User: What chemical problem does this site on the DUF4124 domain-containing protein from Comamonadaceae pose?

Model: It combines helices with strands and loops, and mixes greasy side chains with polar and charged ones. A binder must cover the former while compensating the latter for any water it displaces. Every structure and binding effect here is computed rather than measured.

User: Here is the target: MFKPSFRILFAAITLSLAGAASAQWQWVDDSGRKVYSDTPPPAHIPQNRILKAPGKGAGSSLKPAATAAPPSSDNVPAEDNDLKAKVDAADNAQQQEQAKKQEAIDKKNAEIDRKNAEIERQNRATLCNSARIRLDQLTSGKRLSTVDQKGNVGFMNDAQREAERKRAQEDIRKNC

And the starting binder, our first template: PSLEEIEETIRANTSSPTEQRRRIRAIERLLREQGPNATPSQRRLAREQIRAIRNGTGPEFIIFIEEDQ

Predicted starting complex, target first:
Amino acid sequence: MFKPSFRILFAAITLSLAGAASAQWQWVDDSGRKVYSDTPPPAHIPQNRILKAPGKGAGSSLKPAATAAPPSSDNVPAEDNDLKAKVDAADNAQQQEQAKKQEAIDKKNAEIDRKNAEIERQNRATLCNSARIRLDQLTSGKRLSTVDQKGNVGFMNDAQREAERKRAQEDIRKNC
Amino acid sequence: PSLEEIEETIRANTSSPTEQRRRIRAIERLLREQGPNATPSQRRLAREQIRAIRNGTGPEFIIFIEEDQ
């Protein structure tokens, strides 16, 4: 299923793509006004006055984060702030949803582990009891019947008896 | 070992349904022949072995029931 992790990442990417449709360059000119342009700013504009740069090319190289000053304009478009707040809220909600899903998976896995441990304990107890019964029979000195893999009934000879006694002792050691 | 030898070994170690039923019937007959002399522990062991045979995990030697007193 091509979904939850991609959905969370795609939601952030999709919102970014929608925002990327705005002006590609934004800087402060010599009079202190914001300029929006599809072209790079003139060479006399220093990099610390470039507020937005397009794409990975010049924008990534300019490192807008290097201008640590917040936008000095009082009128950052409210649409840009609202979009960032919506993206941040979506990221937080997706992180919370992923955390809840992981917690549910962990809880379910812990329950499965507990059930498997109980089954293992019951299986060992069953094997222990069966091995003790077999050992008692094998050491009783009485004649023993066997049933082979094809359903034929026979009597256990001395070599088989000794082998089965050792096997029963080993099964006791493993399971009791 | 060749593929044919491996397949023959697997076949020899895997009981068919007919063989499983025959083994179960033999165990049940041995229990009936023990009658009142079969202890609760021997009956439990026989039931466990029958279950193992039905699941395909039964032992080579199925039960140890005394024939005479």

All changes are in the binder. The first candidate takes serine 41 to isoleucine and phenylalanine 64 to asparagine. Ser41 touches target Ile133, while Phe64 lies against Arg134, Gln137, Leu144 and Met156. Does this reduce affinity?

Model: Yes, predicted affinity falls, and no reliable pose emerges. Losing a ring from that partly greasy patch may be costly, though Ile41 could share the blame.

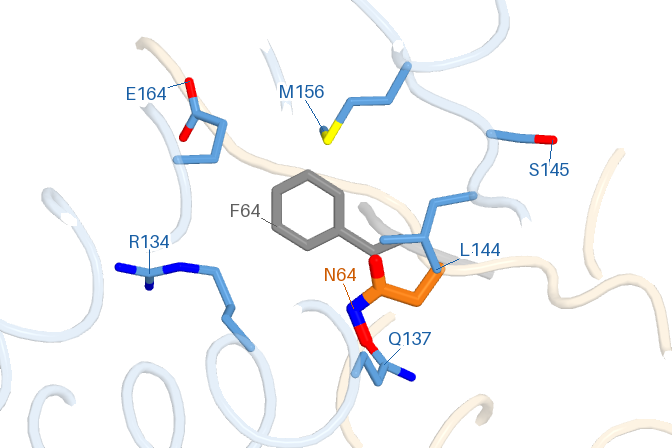
Phenylalanine 64 to asparagine near Arg134, Gln137, Leu144 and Met156, with the old side chain gray, the new orange and target residues blue. Only one of the repeated predictions is pictured each time, with dashes for its possible hydrogen bonds; the text counts only contacts that most of the models share.

User: Take leucine 45 to tyrosine and phenylalanine 61 to leucine. Leu45, in the third helix, touches target Ser130, Ile133 and Arg134; loop residue Phe61 touches Thr146, Gln160 and Glu164. Would these hurt binding?

Model: No, they should help, and this becomes the template. Tyr45 rests on Ile133, and Leu61 on Thr146, Asp148 and Glu164. Binder Ser41 and Glu48 lose their contacts, but Glu60 and Ile62 gain backbone hydrogen bonds to target Gln149 and Val147. The smaller leucine may let the strands pair more closely.

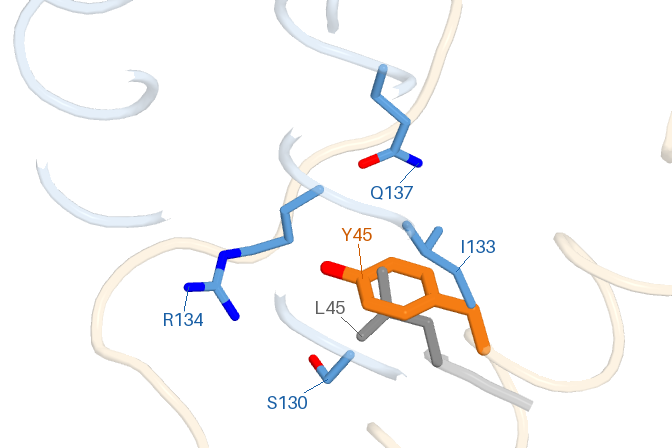
Leucine 45 to tyrosine beside target Ser130, Ile133 and Arg134.

User: True or false: changing those backbone-bonded residues, glutamate 60 to asparagine and isoleucine 62 to histidine, would outperform the template.

Model: False, it is predicted to do far worse, with no dependable pose. Isoleucine's branched side chain favors strands, so replacing it may loosen the pairing.

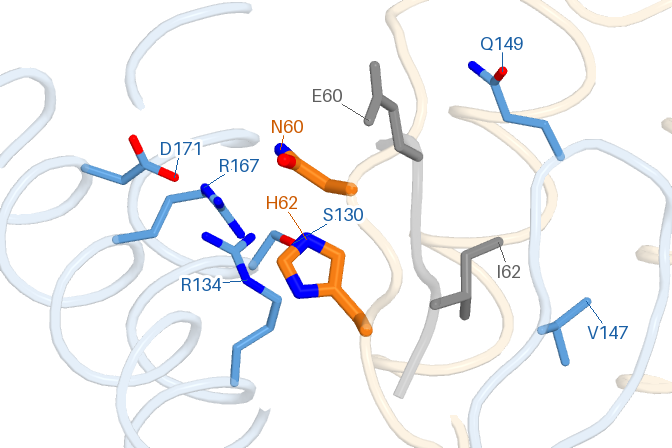
Isoleucine 62 to histidine and glutamate 60 to asparagine, laid onto the earlier pose near target Val147 and Gln149.

User: Rate glutamate 19 to valine with glutamate 48 to aspartate. Glu19, in the second helix, touches target Lys150; Glu48 has no steady partner.

Model: Beneficial, most likely, so both carry forward. Val19 still meets Lys150, perhaps suiting its hydrocarbon stem, and Asp48 touches Thr126. Either could account for the gain.

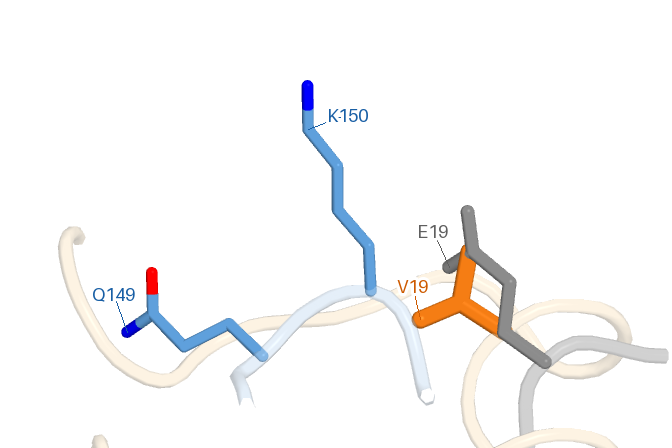
Glutamate 19 to valine beside target Gln149 and Lys150.

User: Do glutamate 60 to phenylalanine and isoleucine 62 to leucine, at the backbone bonds to target Gln149 and Val147, reduce affinity?

Model: Yes, sharply in the prediction, which finds no settled pose. A ring may fit poorly beside polar Gln149, and leucine favors strands less than isoleucine.

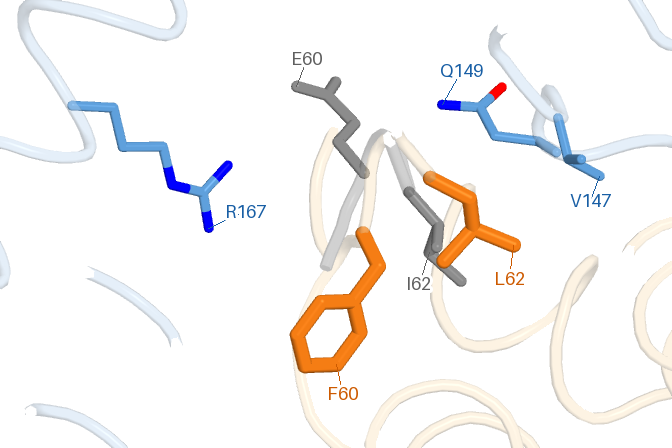
Glutamate 60 to phenylalanine and isoleucine 62 to leucine near target Val147, Gln149 and Arg167.

User: Leu61 touches target Thr146, Asp148 and Glu164. Glu66 now pairs backbones with Arg143 and touches Phe155. Would leucine 61 to methionine with glutamate 66 to aspartate hurt?

Model: No, likely no real effect, and the template stays. Met61 keeps only Thr146, while Asp66 adds a salt bridge to Arg143. Loss and gain may cancel.

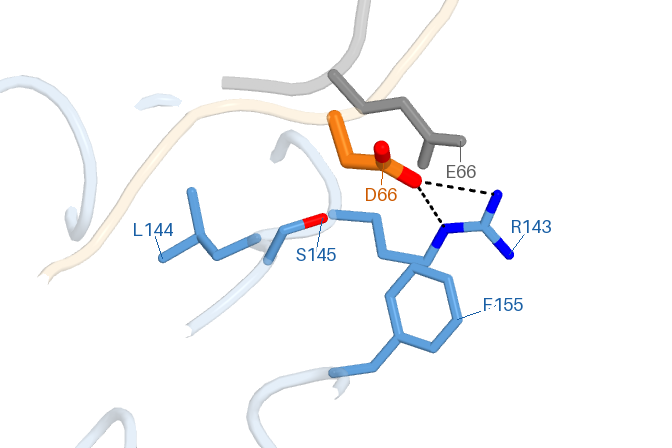
Glutamate 66 to aspartate near target Arg143 and Phe155.

User: Strand residue Ile63 has a backbone bond to target Gln137 and also touches Leu138, Leu144, Met156 and Glu164. True or false: isoleucine 63 to threonine, with glutamate 66 to glutamine beside Arg143, would outperform the template.

Model: True, by prediction, and it takes over as template. Thr63 gives up most of that packing, retaining Met156, but adds a side-chain hydrogen bond to Gln137. Gln66 preserves glutamate's contacts. Threonine plausibly helps by offering a hydroxyl while remaining branched, though its effect isn't isolated.

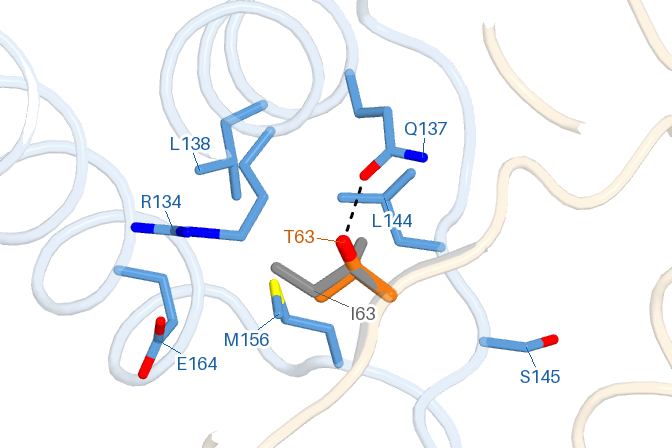
Isoleucine 63 to threonine among target Gln137, Leu144 and Met156.

User: Rate arginine 23 to asparagine with glutamate 60 to proline. Arg23, in the second helix, bonds to target Asp148's backbone and touches Gln149 and Gly151; Glu60 pairs with Gln149.

Model: Very harmful, most likely, and the pose becomes uncertain. Asparagine lacks arginine's reach, while proline restricts the backbone and has no amide hydrogen. Either could unseat this contact.

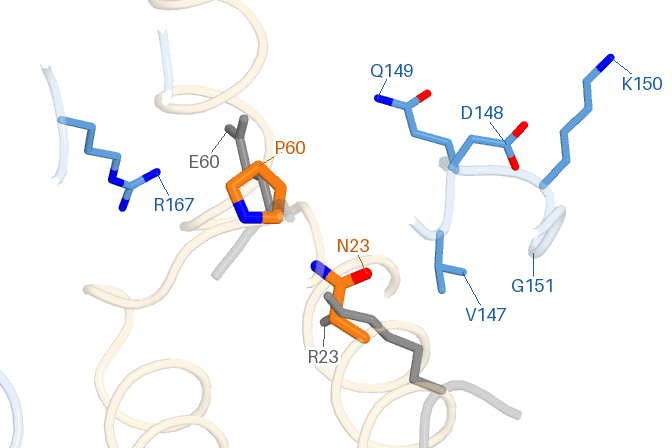
Glutamate 60 to proline and arginine 23 to asparagine around target Asp148, Gln149 and Gly151.

User: Tyr45 now covers target Ser130, Ile133 and Arg134, and Asp48 touches Thr126. Do tyrosine 45 to glutamate and aspartate 48 to tyrosine reduce affinity?

Model: Yes, a large drop is predicted, with no trustworthy pose. Glutamate probably covers greasy Ile133 poorly, and Tyr48 may crowd the target helix.

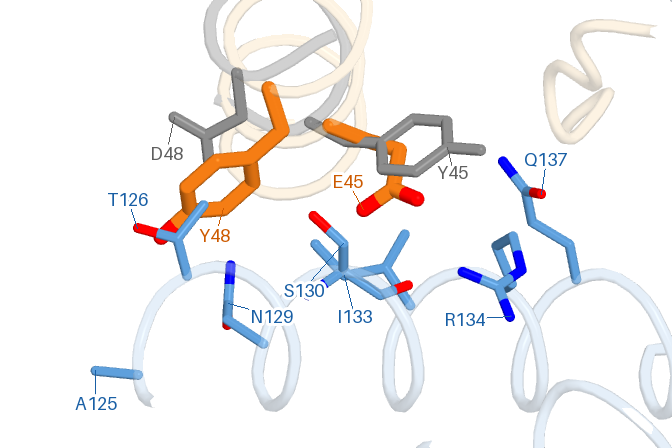
Tyrosine 45 to glutamate and aspartate 48 to tyrosine, laid onto the earlier pose by target Thr126, Ser130 and Ile133.

User: Would valine 19 to asparagine and proline 59 to asparagine hurt? Val19 touches target Lys150, and loop residue Pro59 grazes Gln149.

Model: No, the prediction is about even, so neither is kept. Asn19 still touches Lys150, suggesting a tolerant position. Asn59 gains a backbone bond to Gln149 as Glu60 loses its own, possibly an even trade.

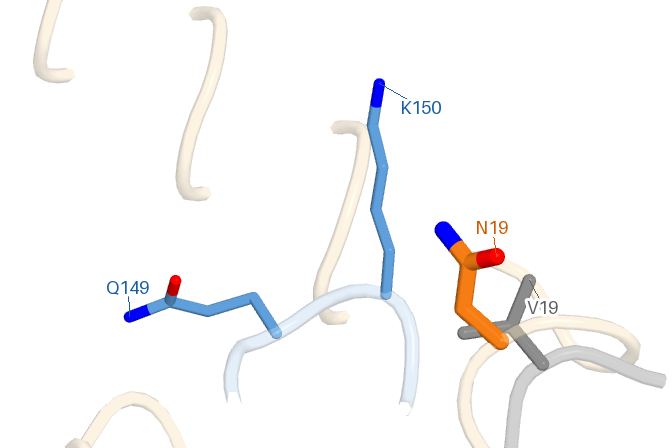
Valine 19 to asparagine beside target Gln149 and Lys150.

User: True or false: tyrosine 45 to glutamate with isoleucine 62 to arginine, at the target's Ile133 patch and Val147 pairing respectively, would outperform the template.

Model: False, it should fall far short, and no convincing pose appears. Both put charge where an uncharged side chain sat. Glu45 has now featured in two heavy losses, but never alone.

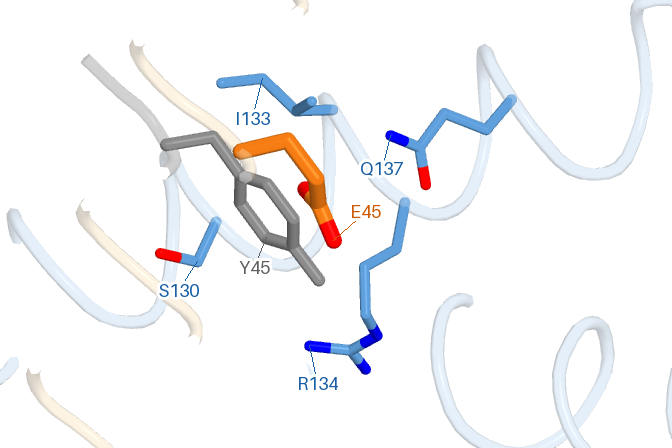
Tyrosine 45 to glutamate, laid onto the earlier pose near target Ser130, Ile133 and Arg134.

User: Rate glutamate 60 to aspartate with isoleucine 62 to leucine, again opposite target Gln149 and Val147.

Model: Harmful, most likely. Both backbone bonds survive, Asp60 adds a hydrogen bond to Gln149, and Leu62 packs against Val147, so contacts don't explain the decline. Since Leu62 can hold a pose, Phe60 probably contributed to the earlier collapse.

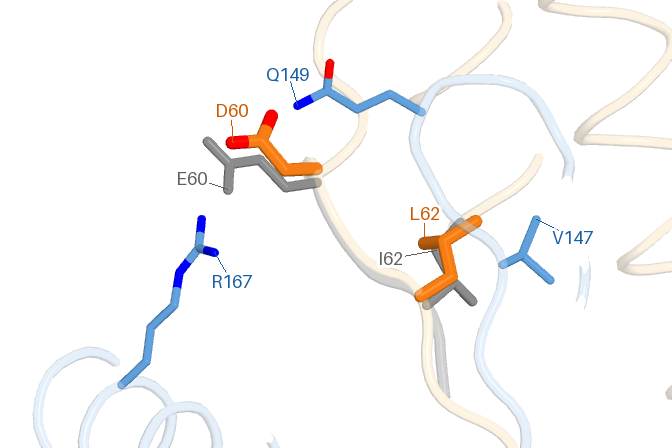
Glutamate 60 to aspartate and isoleucine 62 to leucine near target Val147 and Gln149.

User: Do glutamate 60 to alanine and leucine 61 to glutamine reduce affinity? The old residues touch target Gln149, and Thr146, Asp148 and Glu164, respectively.

Model: Yes, modelled affinity drops. Ala60 keeps the backbone bond but stops packing on Gln149, and Gln61 retains only Thr146. Side-chain packing seems to matter alongside the pairing.

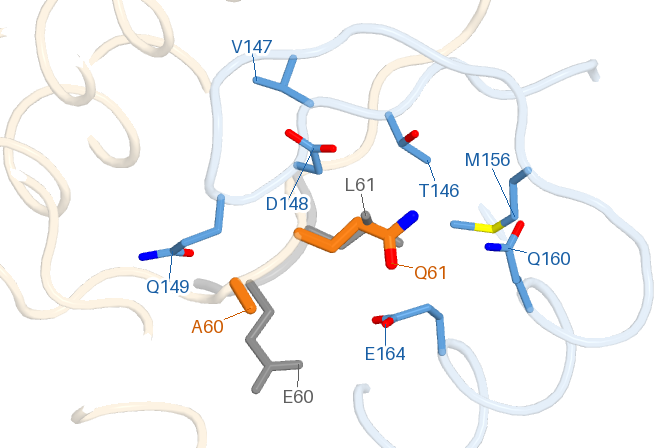
Leucine 61 to glutamine and glutamate 60 to alanine near target Thr146, Asp148, Gln149 and Glu164.

User: Would glutamate 28 to arginine and glutamine 42 to valine hurt? Glu28, in the second helix, has no steady target contact; Gln42, in the third, hydrogen-bonds to target Gln137.

Model: No, they are expected to help, and both enter the template. Neither new residue touches the target consistently, and that hydrogen bond disappears, so the interface offers no explanation.

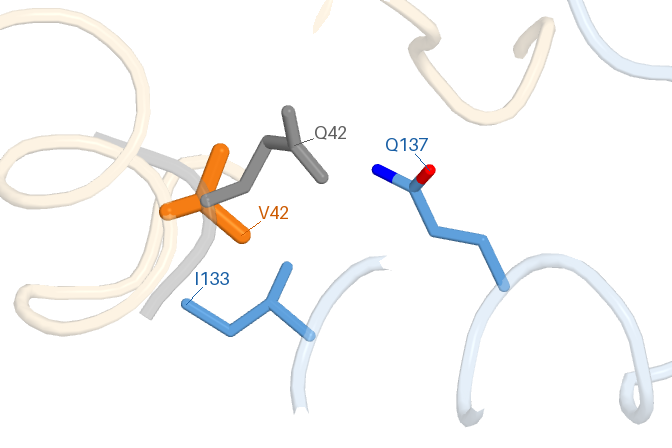
Glutamine 42 to valine near target Ile133 and Gln137.

User: Ala12, in the first helix, makes a backbone bond to target Gln149, and Ile62 pairs with Val147. True or false: alanine 12 to leucine with isoleucine 62 to tyrosine would outperform the template.

Model: False, it is computed to be much weaker. Leu12 loses the bond and only brushes Gln149, while Tyr62 stays paired. Added bulk at either position may disturb the fit.

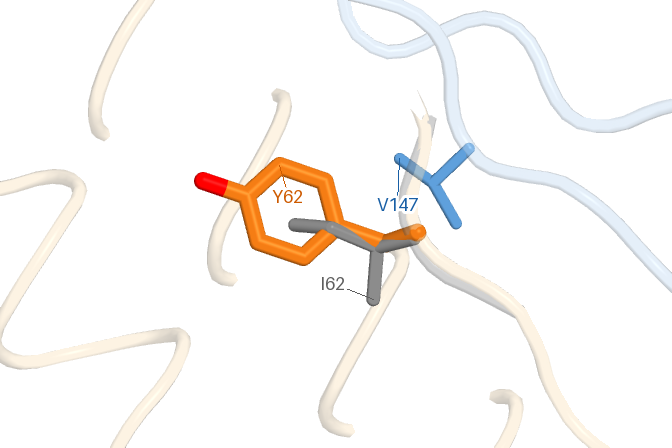
Isoleucine 62 to tyrosine beside target Val147.

User: Rate leucine 61 to glutamine with phenylalanine 64 to tryptophan. Leu61 touches target Asp148 and Glu164, and Phe64 now pairs backbones with Ser145.

Model: Strongly harmful, most likely. Trp64 lodges among Arg134, Leu138, Leu144 and Met156, among others, and bonds to Gln137, but the Ser145 pairing goes, as does Thr63's backbone bond to Gln137. Gln61 makes only glancing contact. The larger ring may pull the strand out of alignment.

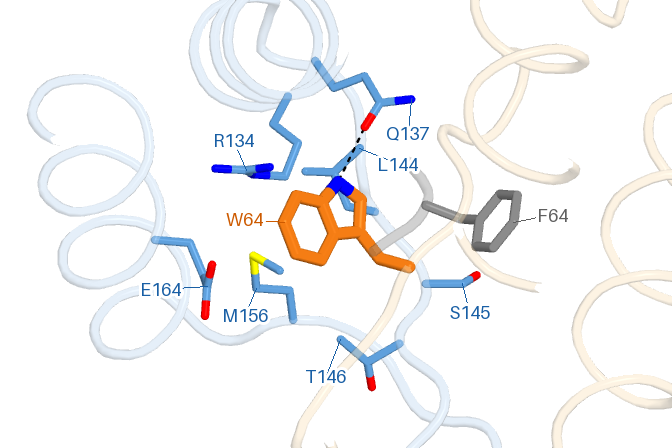
Phenylalanine 64 to tryptophan, with the old binder laid onto the new pose, near target Gln137, Leu144, Ser145 and Met156.

User: Do glycine 58 to alanine and glutamate 67 to alanine reduce affinity? Both are loop positions without steady target contact.

Model: No, predicted affinity rises, making this the template. Neither alanine engages the target, but binder Leu61 reaches Gln160, and Gln66 gains a hydrogen bond to Arg143 and contact with Leu144. The effect looks indirect, perhaps through steadier loops.

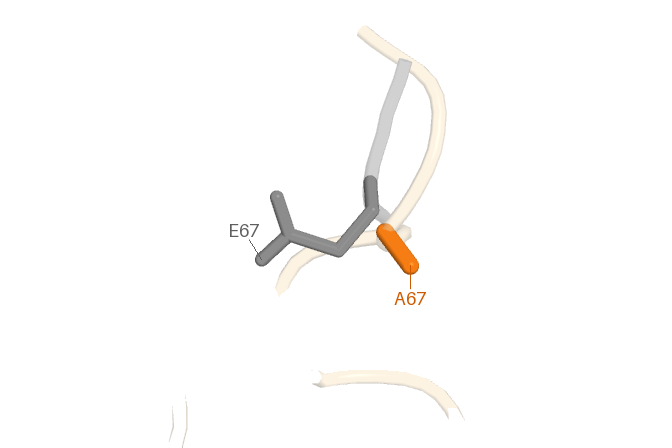
Glutamate 67 to alanine, with no target residue near enough to draw.

User: Would tyrosine 45 to lysine and glutamine 66 to leucine hurt? Tyr45 covers target Ser130, Ile133 and Arg134; Gln66 bonds to Arg143 and touches Leu144, Ser145 and Phe155.

Model: Yes, they are predicted to hurt badly, leaving no credible pose. Lysine brings positive charge near Arg134, and leucine's side chain cannot hydrogen-bond to Arg143. Either may be responsible.

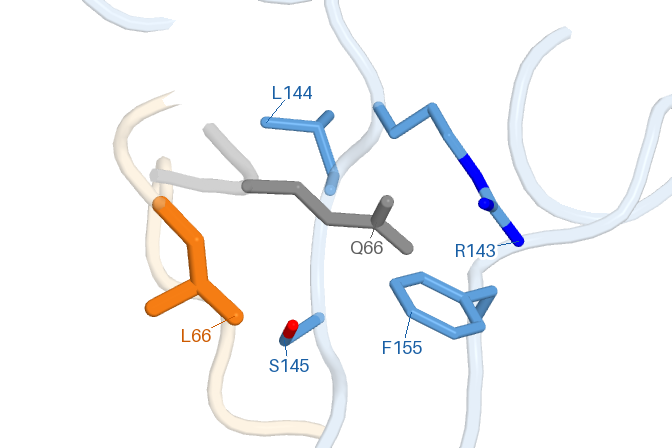
Glutamine 66 to leucine near target Arg143, Leu144 and Phe155.

User: Which design comes out best, and what does this target want?

Model: The template carrying Ala58 and Ala67 is predicted to bind far better than the start, with a confidently modelled interface: PSLEEIEETIRANTSSPTVQRRRIRAIRRLLREQGPNATPSVRRYARDQIRAIRNGTAPELITFIQADQ

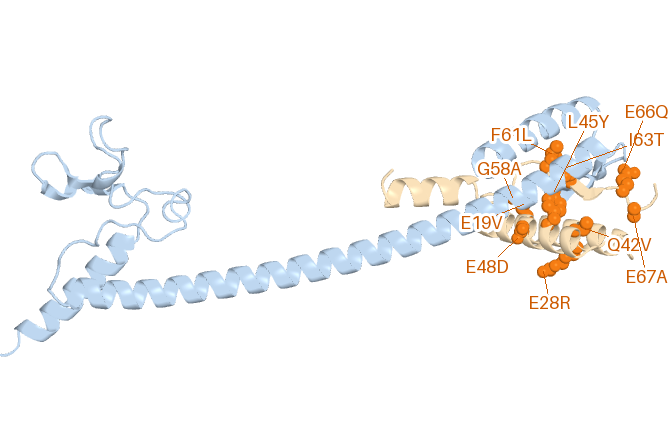
The final complex, target pale blue and binder pale orange, with side chains that differ from the start as orange spheres.

The predictions favor a binder strand paired along the target's edge, with Glu60, Ile62, Phe64 and Gln66 bonding to the backbones of Gln149, Val147, Ser145 and Arg143. They favor glutamate at 60, a moderate hydrophobic residue at 61, branched isoleucine at 62, threonine at 63 for target Gln137, phenylalanine at 64 and a polar side chain at 66.

The helices support this pairing. Binder Tyr45 supplies an uncharged ring over target Ile133, long Arg23 reaches Asp148's backbone, and Ala26 and Leu30 provide hydrophobic cover for Val147 and Val153. Position 19 seems permissive.

The predictions argue against charge at 45, glutamine at 61, and replacing Glu60, Ile62 or Phe64, even when the substitute adds contacts. Because the changes come in pairs, each single-position preference remains an inference.